Designing a Minibinder for a Bacillaceae DUF2777 Domain-Containing Protein

A surface that mixes aromatic, aliphatic and acidic side chains poses a double problem: a binder must cover the nonpolar groups without leaving buried charges or hydrogen-bonding groups unpartnered. The site on this DUF2777 domain-containing protein from Bacillaceae was such a surface, built largely from strands and loops. The starting design was a helical minibinder of 87 residues.

Target sequence: MQFKHRSQLFQKQPRAFTIGAIEEINDEWVFFDDETDEAFLLDDLIDEDFEISINEEWIPATLKSGNILIQHSKKKKLQNGDILRIQRKLLYSFDSLLKNLSDESFYTLAYLLNTHNFSLYDCLYCHNFLSFQPEDSPSEGVNFIVFDNGDLVCSVYHQFRISTDEQNHRFELTKATGNRYLLTQLS

Starting binder: MDVIDRLIRLLLILIRAESKDEEIRQQARVLRRILRRRDQFSEEAWRMVMIFAIEDLIQQVRSRGDSEESRRAEELLERIRRAVRRS

All structures and binding outcomes here are a model's in silico predictions, not measurements.

At the start, the binder's helix 2 ran past the target's Glu38, Leu124, Tyr125, Asp148 and Val153, while helix 3 met the target's Tyr125, His127, Phe144, Val146 and Tyr157. Each round mutated the incumbent, the best binder up to that point, and was judged against it.

Round 1. Per the model, Phe52→Gln probably lowered affinity. In helix 3, phenylalanine had packed against the target's Tyr125, His127 and Phe144. Glutamine reached only Tyr125, and the backbone hydrogen bonds joining binder positions 52 and 53 to that tyrosine disappeared. A polar amide was presumably a poor cover for this aromatic patch. The starting design remained the incumbent.

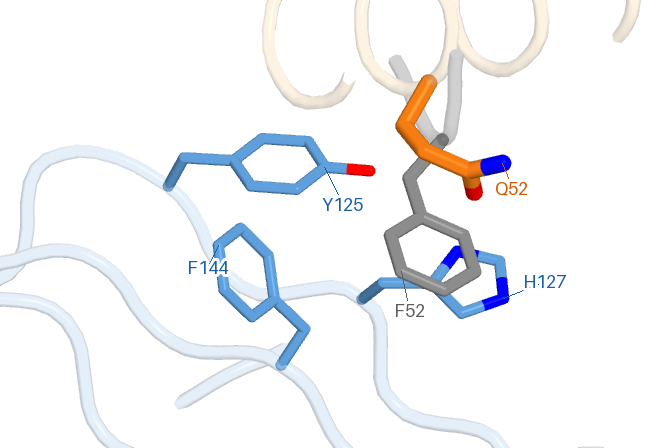
Phe52→Gln beside the target's Tyr125, His127 and Phe144, with the old side chain gray, the new one orange and target residues blue. Throughout, dashed lines are the polar contacts of just the one model drawn; the text counts only contacts that most of the models share.

Round 2. Arg36→Lys + Phe52→Pro greatly weakened predicted binding, and the model could no longer place the binder reliably. Arg36, in helix 2, had made no steady target contact, whereas Phe52 had touched three rings. Proline disrupts helices and offers little reach, which made it the likelier cause, although the two mutations were not separated. Both were discarded.

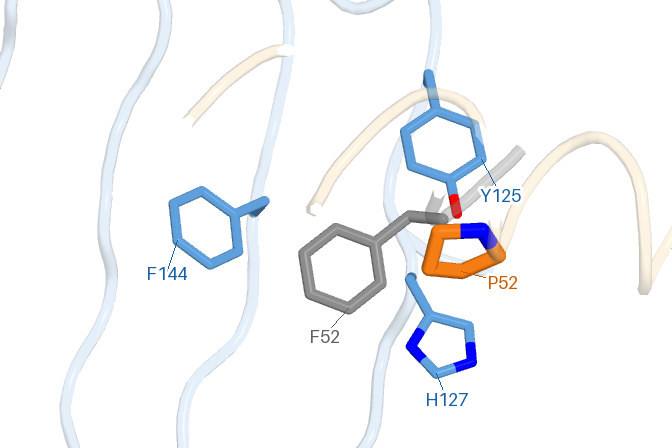
Phe52→Pro near the target's Tyr125, His127 and Phe144.

Round 3. With Phe52→Ile + Ala53→Asp, the binder was predicted to grip far worse, and no dependable complex emerged. Both original helix 3 residues had rested on the target's Tyr125. Isoleucine branches close to the backbone and might have fitted poorly, while aspartate put a charge where a methyl group had met the ring. Either could have been responsible, and neither was kept.

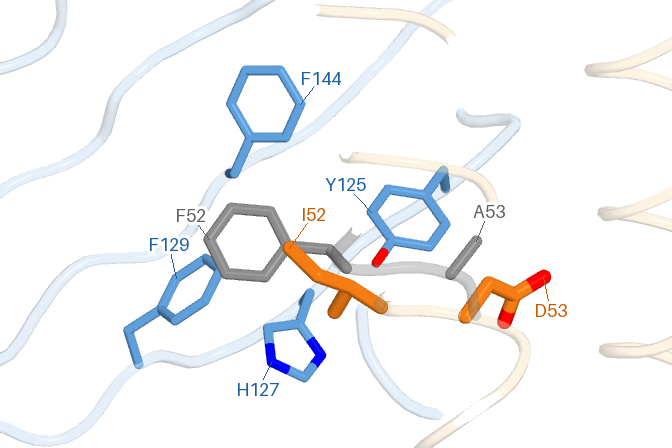
Phe52→Ile + Ala53→Asp with the target's Tyr125, His127, Phe129 and Phe144.

Round 4. In a word, the prediction for Gln40→Tyr + Glu44→Trp was worse. Tyr40, in helix 2, packed on the target's Val153 as glutamine had. Trp44, in helix 3, lay against the target's Phe144 and Tyr157, where glutamate had only grazed the latter. The added packing may not have repaid the loss of a hydrogen bond from binder Arg37 to the target's Asp151 backbone. The incumbent stood.

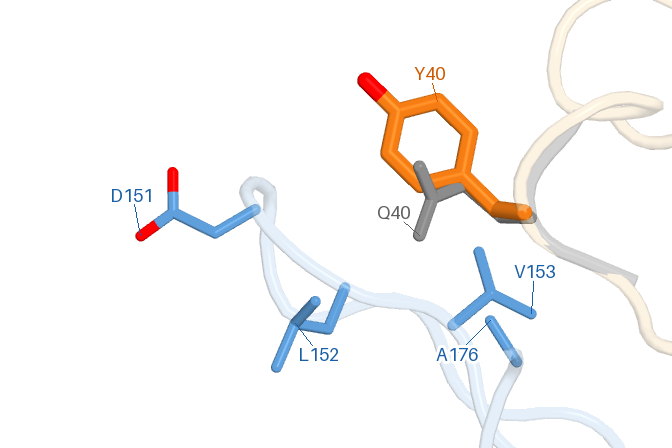
Gln40→Tyr near the target's Asp151, Leu152, Val153 and Ala176.

Round 5. The Met48→Lys + Gln59→Arg pair enhanced predicted affinity. In helix 3, Lys48 gave up methionine's packing on the target's Phe144 and Tyr157, and Arg59 merely brushed the target's His127, where glutamine had had no steady partner. Binder Val49 and Phe52 also lost some contacts. Elsewhere, however, binder Arg16, Glu23 and Gln26 gained packing on the target's Leu41, Tyr92 and Leu91, respectively. The benefit may have come from this wider footprint, though neither mutation could be credited alone. The variant became the incumbent.

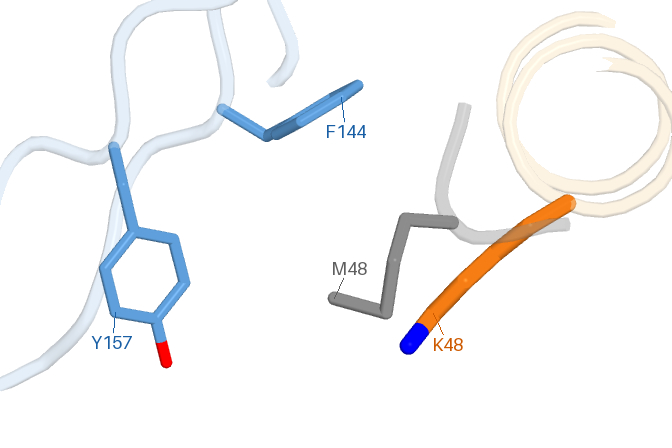
Met48→Lys beside the target's Phe144 and Tyr157.

Round 6. Arg29→Glu + Phe52→Tyr registered as a predicted regression from the incumbent. Tyr52 kept its packing on the target's Tyr125, added a backbone hydrogen bond with it and reached the target's Phe144. In helix 2, however, Glu29 lost arginine's packing on the target's Phe40, and binder Arg16, Val30 and Arg36 each shed a contact. Reversing a charge near an acidic surface plausibly contributed. The pair was dropped.

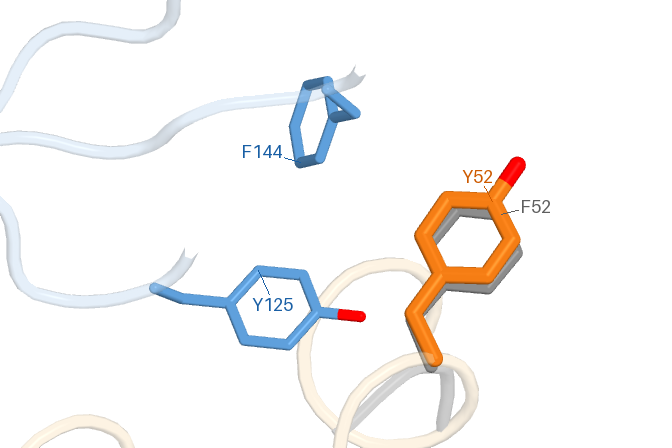
Phe52→Tyr against the target's Tyr125 and Phe144.

Round 7. According to the model, Ile34→Met probably lowered affinity sharply. This helix 2 position packed on the target's Leu124 and Tyr125 both before and after, so its own contacts did not explain the result. Binder Arg32 gained a salt bridge to the target's Glu38, and binder Phe52 gained packing, but the contacts with the target's Leu41, Leu91 and Tyr92 acquired in round 5 vanished. The incumbent was unchanged.

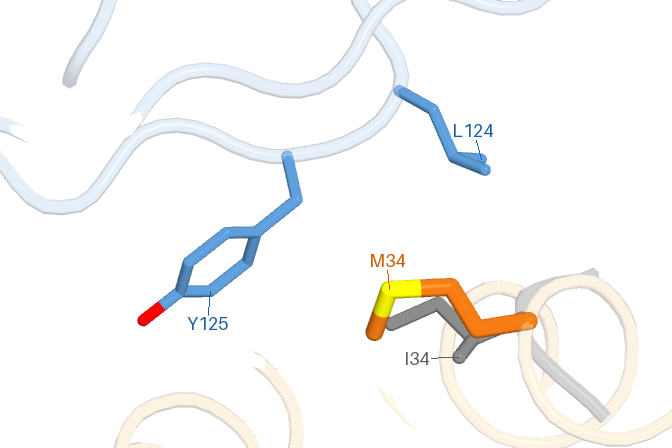
Ile34→Met beside the target's Leu124 and Tyr125.

Round 8. The computed effect of Arg37→Lys + Arg59→Leu was to weaken binding severely, leaving no credible docked arrangement. Arg37, in helix 2, had formed a salt bridge with the target's Asp148, hydrogen-bonded to its Asp151 backbone and packed on its Val153. Lysine retains the charge but lacks the broad guanidinium group that can serve several partners. Arg59 had only skimmed the target's His127, so position 37 was the stronger suspect. Both arginines stayed.

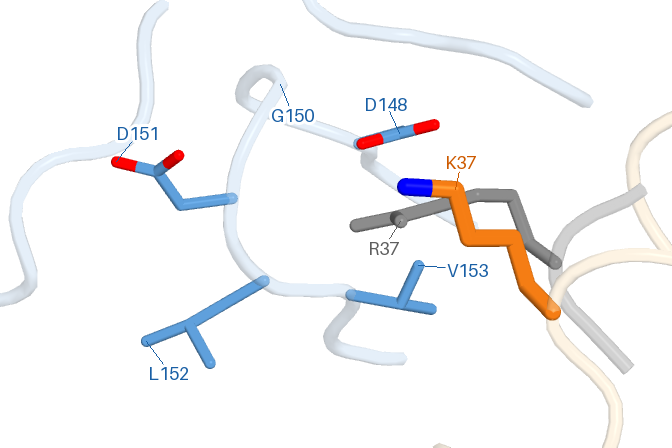
Arg37→Lys among the target's Asp148, Gly150, Asp151, Leu152 and Val153.

Round 9. With Ala83→Leu, the modelled grip was much poorer. Neither side chain at this helix 4 position made steady contact with the target. Binder Lys48 and Phe52 gained interactions, while binder Arg16, Glu23 and Gln26 lost ones with the target's Leu41 and Tyr92. The bulkier residue may have disturbed the binder's own helix packing, but no direct contact accounted for the change. Alanine was retained.

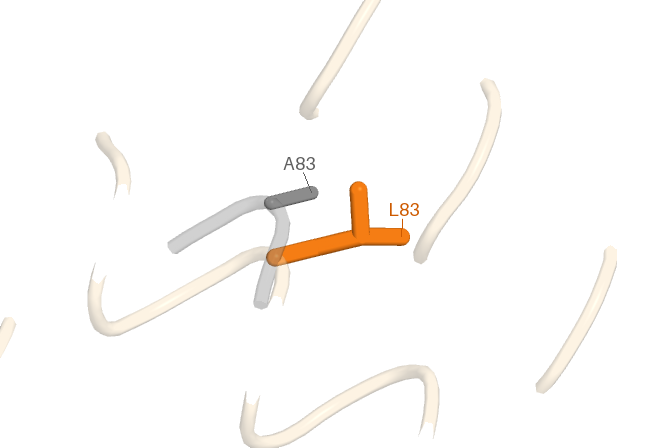
Ala83→Leu, with no target residue close enough to be drawn.

Round 10. The one-word forecast for Ile34→Met + Ala45→Leu was better. Leu45, in helix 3, reached the target's Phe144, where alanine had had no lasting contact. Met34 kept the target's Leu124 but left its Tyr125, on which binder Val49 now packed. Binder Lys48 gained a hydrogen bond to the target's Tyr157, while binder Arg37 lost two contacts. Because Met34 alone had fared badly on the same incumbent, Leu45 evidently made the difference in this pairing, perhaps by adding nonpolar surface. Both mutations were carried forward.

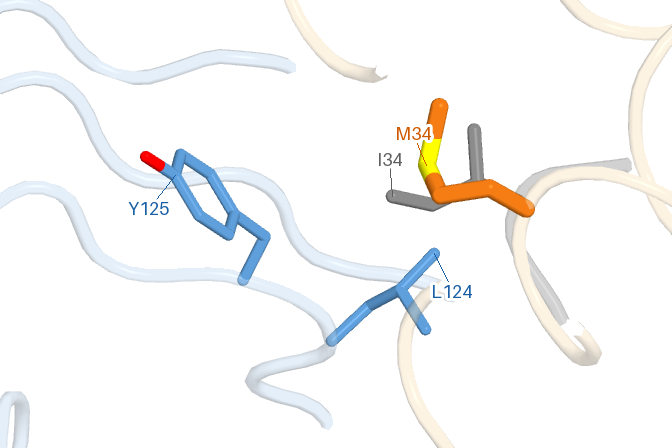
Ile34→Met near the target's Leu124 and Tyr125.

Round 11. The Gln40→His + Phe52→Val pair greatly reduced predicted affinity, and the binder's position became uncertain. Gln40 had packed on the target's Val153, and Phe52 on its Tyr125 and Phe144. Short, branched valine probably could not span those rings, though histidine's share of the loss was unknown. The incumbent held.

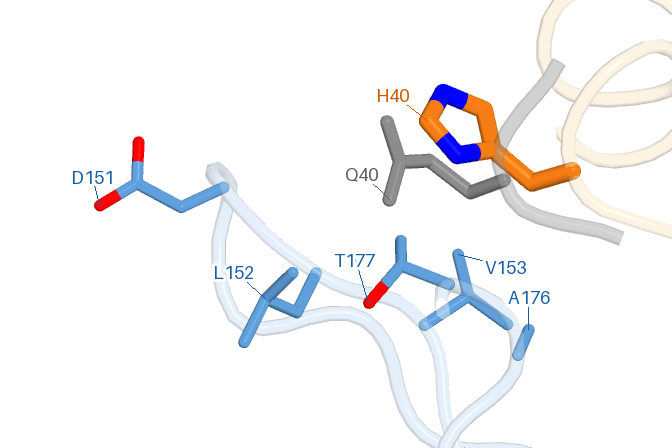
Gln40→His near the target's Asp151, Leu152, Val153, Ala176 and Thr177.

Round 12. Leu45→Met + Asp56→Tyr came out as a steep predicted decline from the incumbent, with no trustworthy binding geometry. In helix 3, Leu45 had packed on the target's Phe144, and Asp56 had hydrogen-bonded to the target's Tyr125. Replacing a compact carboxylate with a large ring may have broken that bond and crowded the site, but the methionine could not be ruled out. Neither mutation was adopted.

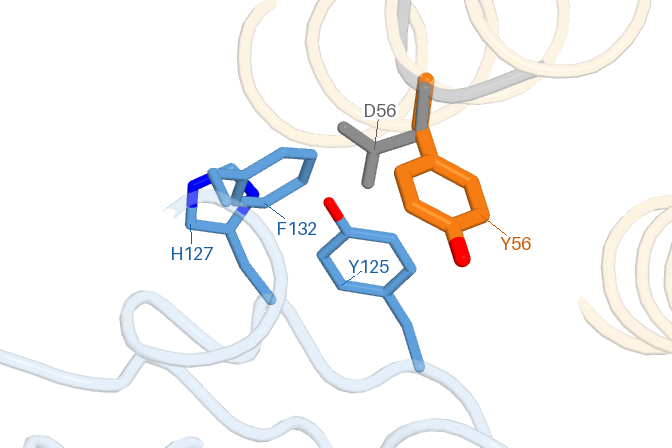
Asp56→Tyr, laid onto the earlier design's pose, with the target's Tyr125, His127 and Phe132.

Round 13. By the model's estimate, Glu23→Tyr probably caused a large drop in affinity, and no convincing complex formed. Glu23, in helix 2, had packed against the target's Tyr92. One ring facing another might seem attractive, but this spot may have needed glutamate's slimmer shape or its charge. Glutamate was kept.

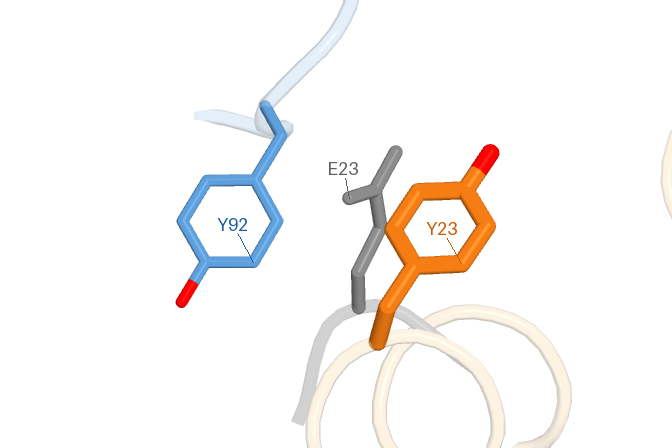
Glu23→Tyr, laid onto the earlier design's pose, beside the target's Tyr92.

Round 14. Phe52→Met strengthened predicted binding. Methionine preserved phenylalanine's packing on the target's Tyr125 and Phe144 and added its His127, although binder Leu45 lost touch with Phe144. A flexible, unbranched, nonpolar chain seemed able to settle among the three rings. That reading also fitted the poorer variants carrying Gln, Pro, Ile, Tyr or Val here, though only glutamine had been tested alone. This design became the incumbent.

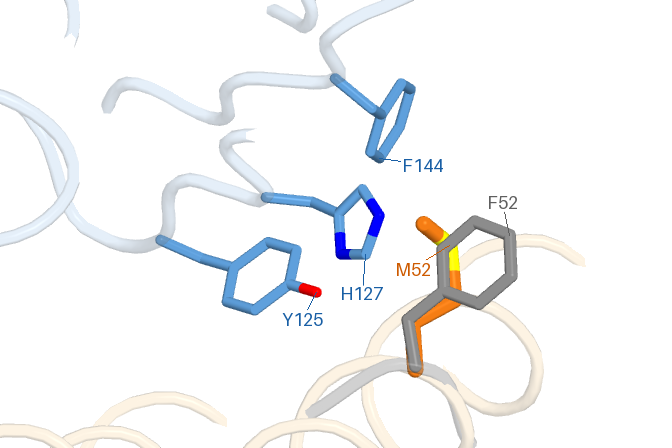
Phe52→Met among the target's Tyr125, His127 and Phe144.

Round 15. With Gln26→Glu + Ile51→Thr, the binder was expected to hold the target far less well. Gln26, in helix 2, had hydrogen-bonded to the backbones of the target's Leu90 and Tyr92 and packed on its Leu91 and Tyr92. Glutamate, lacking the amide's hydrogen-bond donor, lost the Leu90 bond and the Tyr92 packing. Binder Arg16 also lost its salt bridge to the target's Asp44. Position 51, in helix 3, had no steady target contact either way, but threonine might have unsettled the fold. The pair was rejected.

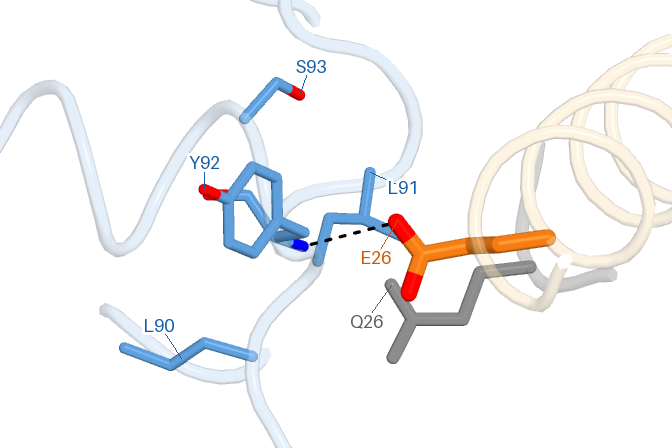
Gln26→Glu beside the target's Leu90, Leu91, Tyr92 and Ser93.

The best design overall was that of round 14, carrying Ile34→Met + Ala45→Leu + Met48→Lys + Phe52→Met + Gln59→Arg. Its interface was confidently modelled, and its predicted binding was far better than the starting design's.

Final binder: MDVIDRLIRLLLILIRAESKDEEIRQQARVLRRMLRRRDQFSEELWRKVMIMAIEDLIRQVRSRGDSEESRRAEELLERIRRAVRRS

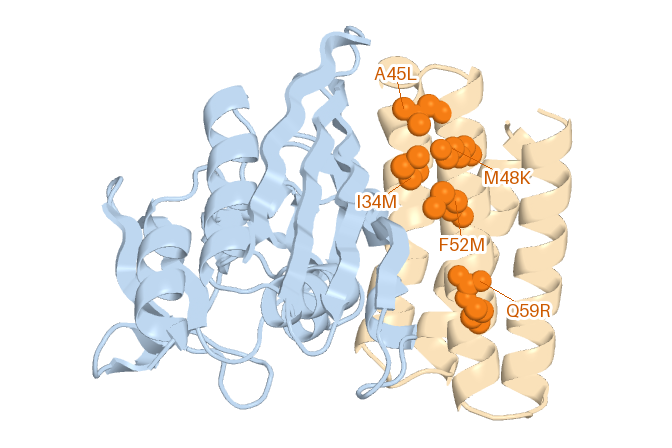
The whole final complex, with the target pale blue, the binder pale orange and side chains that differ from the start as orange spheres.

The predictions favored a binder that spanned two regions of the target. At the patch formed by the target's Leu124, Tyr125, His127, Phe144 and Val146, they favored nonpolar binder residues: flexible Met52, compact Val49 and Ala53, and Phe41 alongside, with Asp56 supplying hydrogen bonds. Met34 was favored only in company with Leu45. At the target's Leu90 to Tyr92, they favored Gln26 as a backbone hydrogen-bonding partner, with Glu22, Glu23 and Val30 packing nearby. Binder arginines answered the acidic groups, Arg16 and Arg25 pairing with the target's Asp44, and Arg37 with its Asp148.

On single-mutation evidence, the predictions argued against glutamine at binder position 52, tyrosine at 23, leucine at 83 and methionine at 34 without its partner. Less certainly, they disfavored proline or branched residues at 52, new negative charges at 26, 29 or 53, rings at 40 or 56, and lysine in place of Arg37. Extra contacts in one region were generally not favored when they came with losses around the target's Leu41, Leu91 and Tyr92.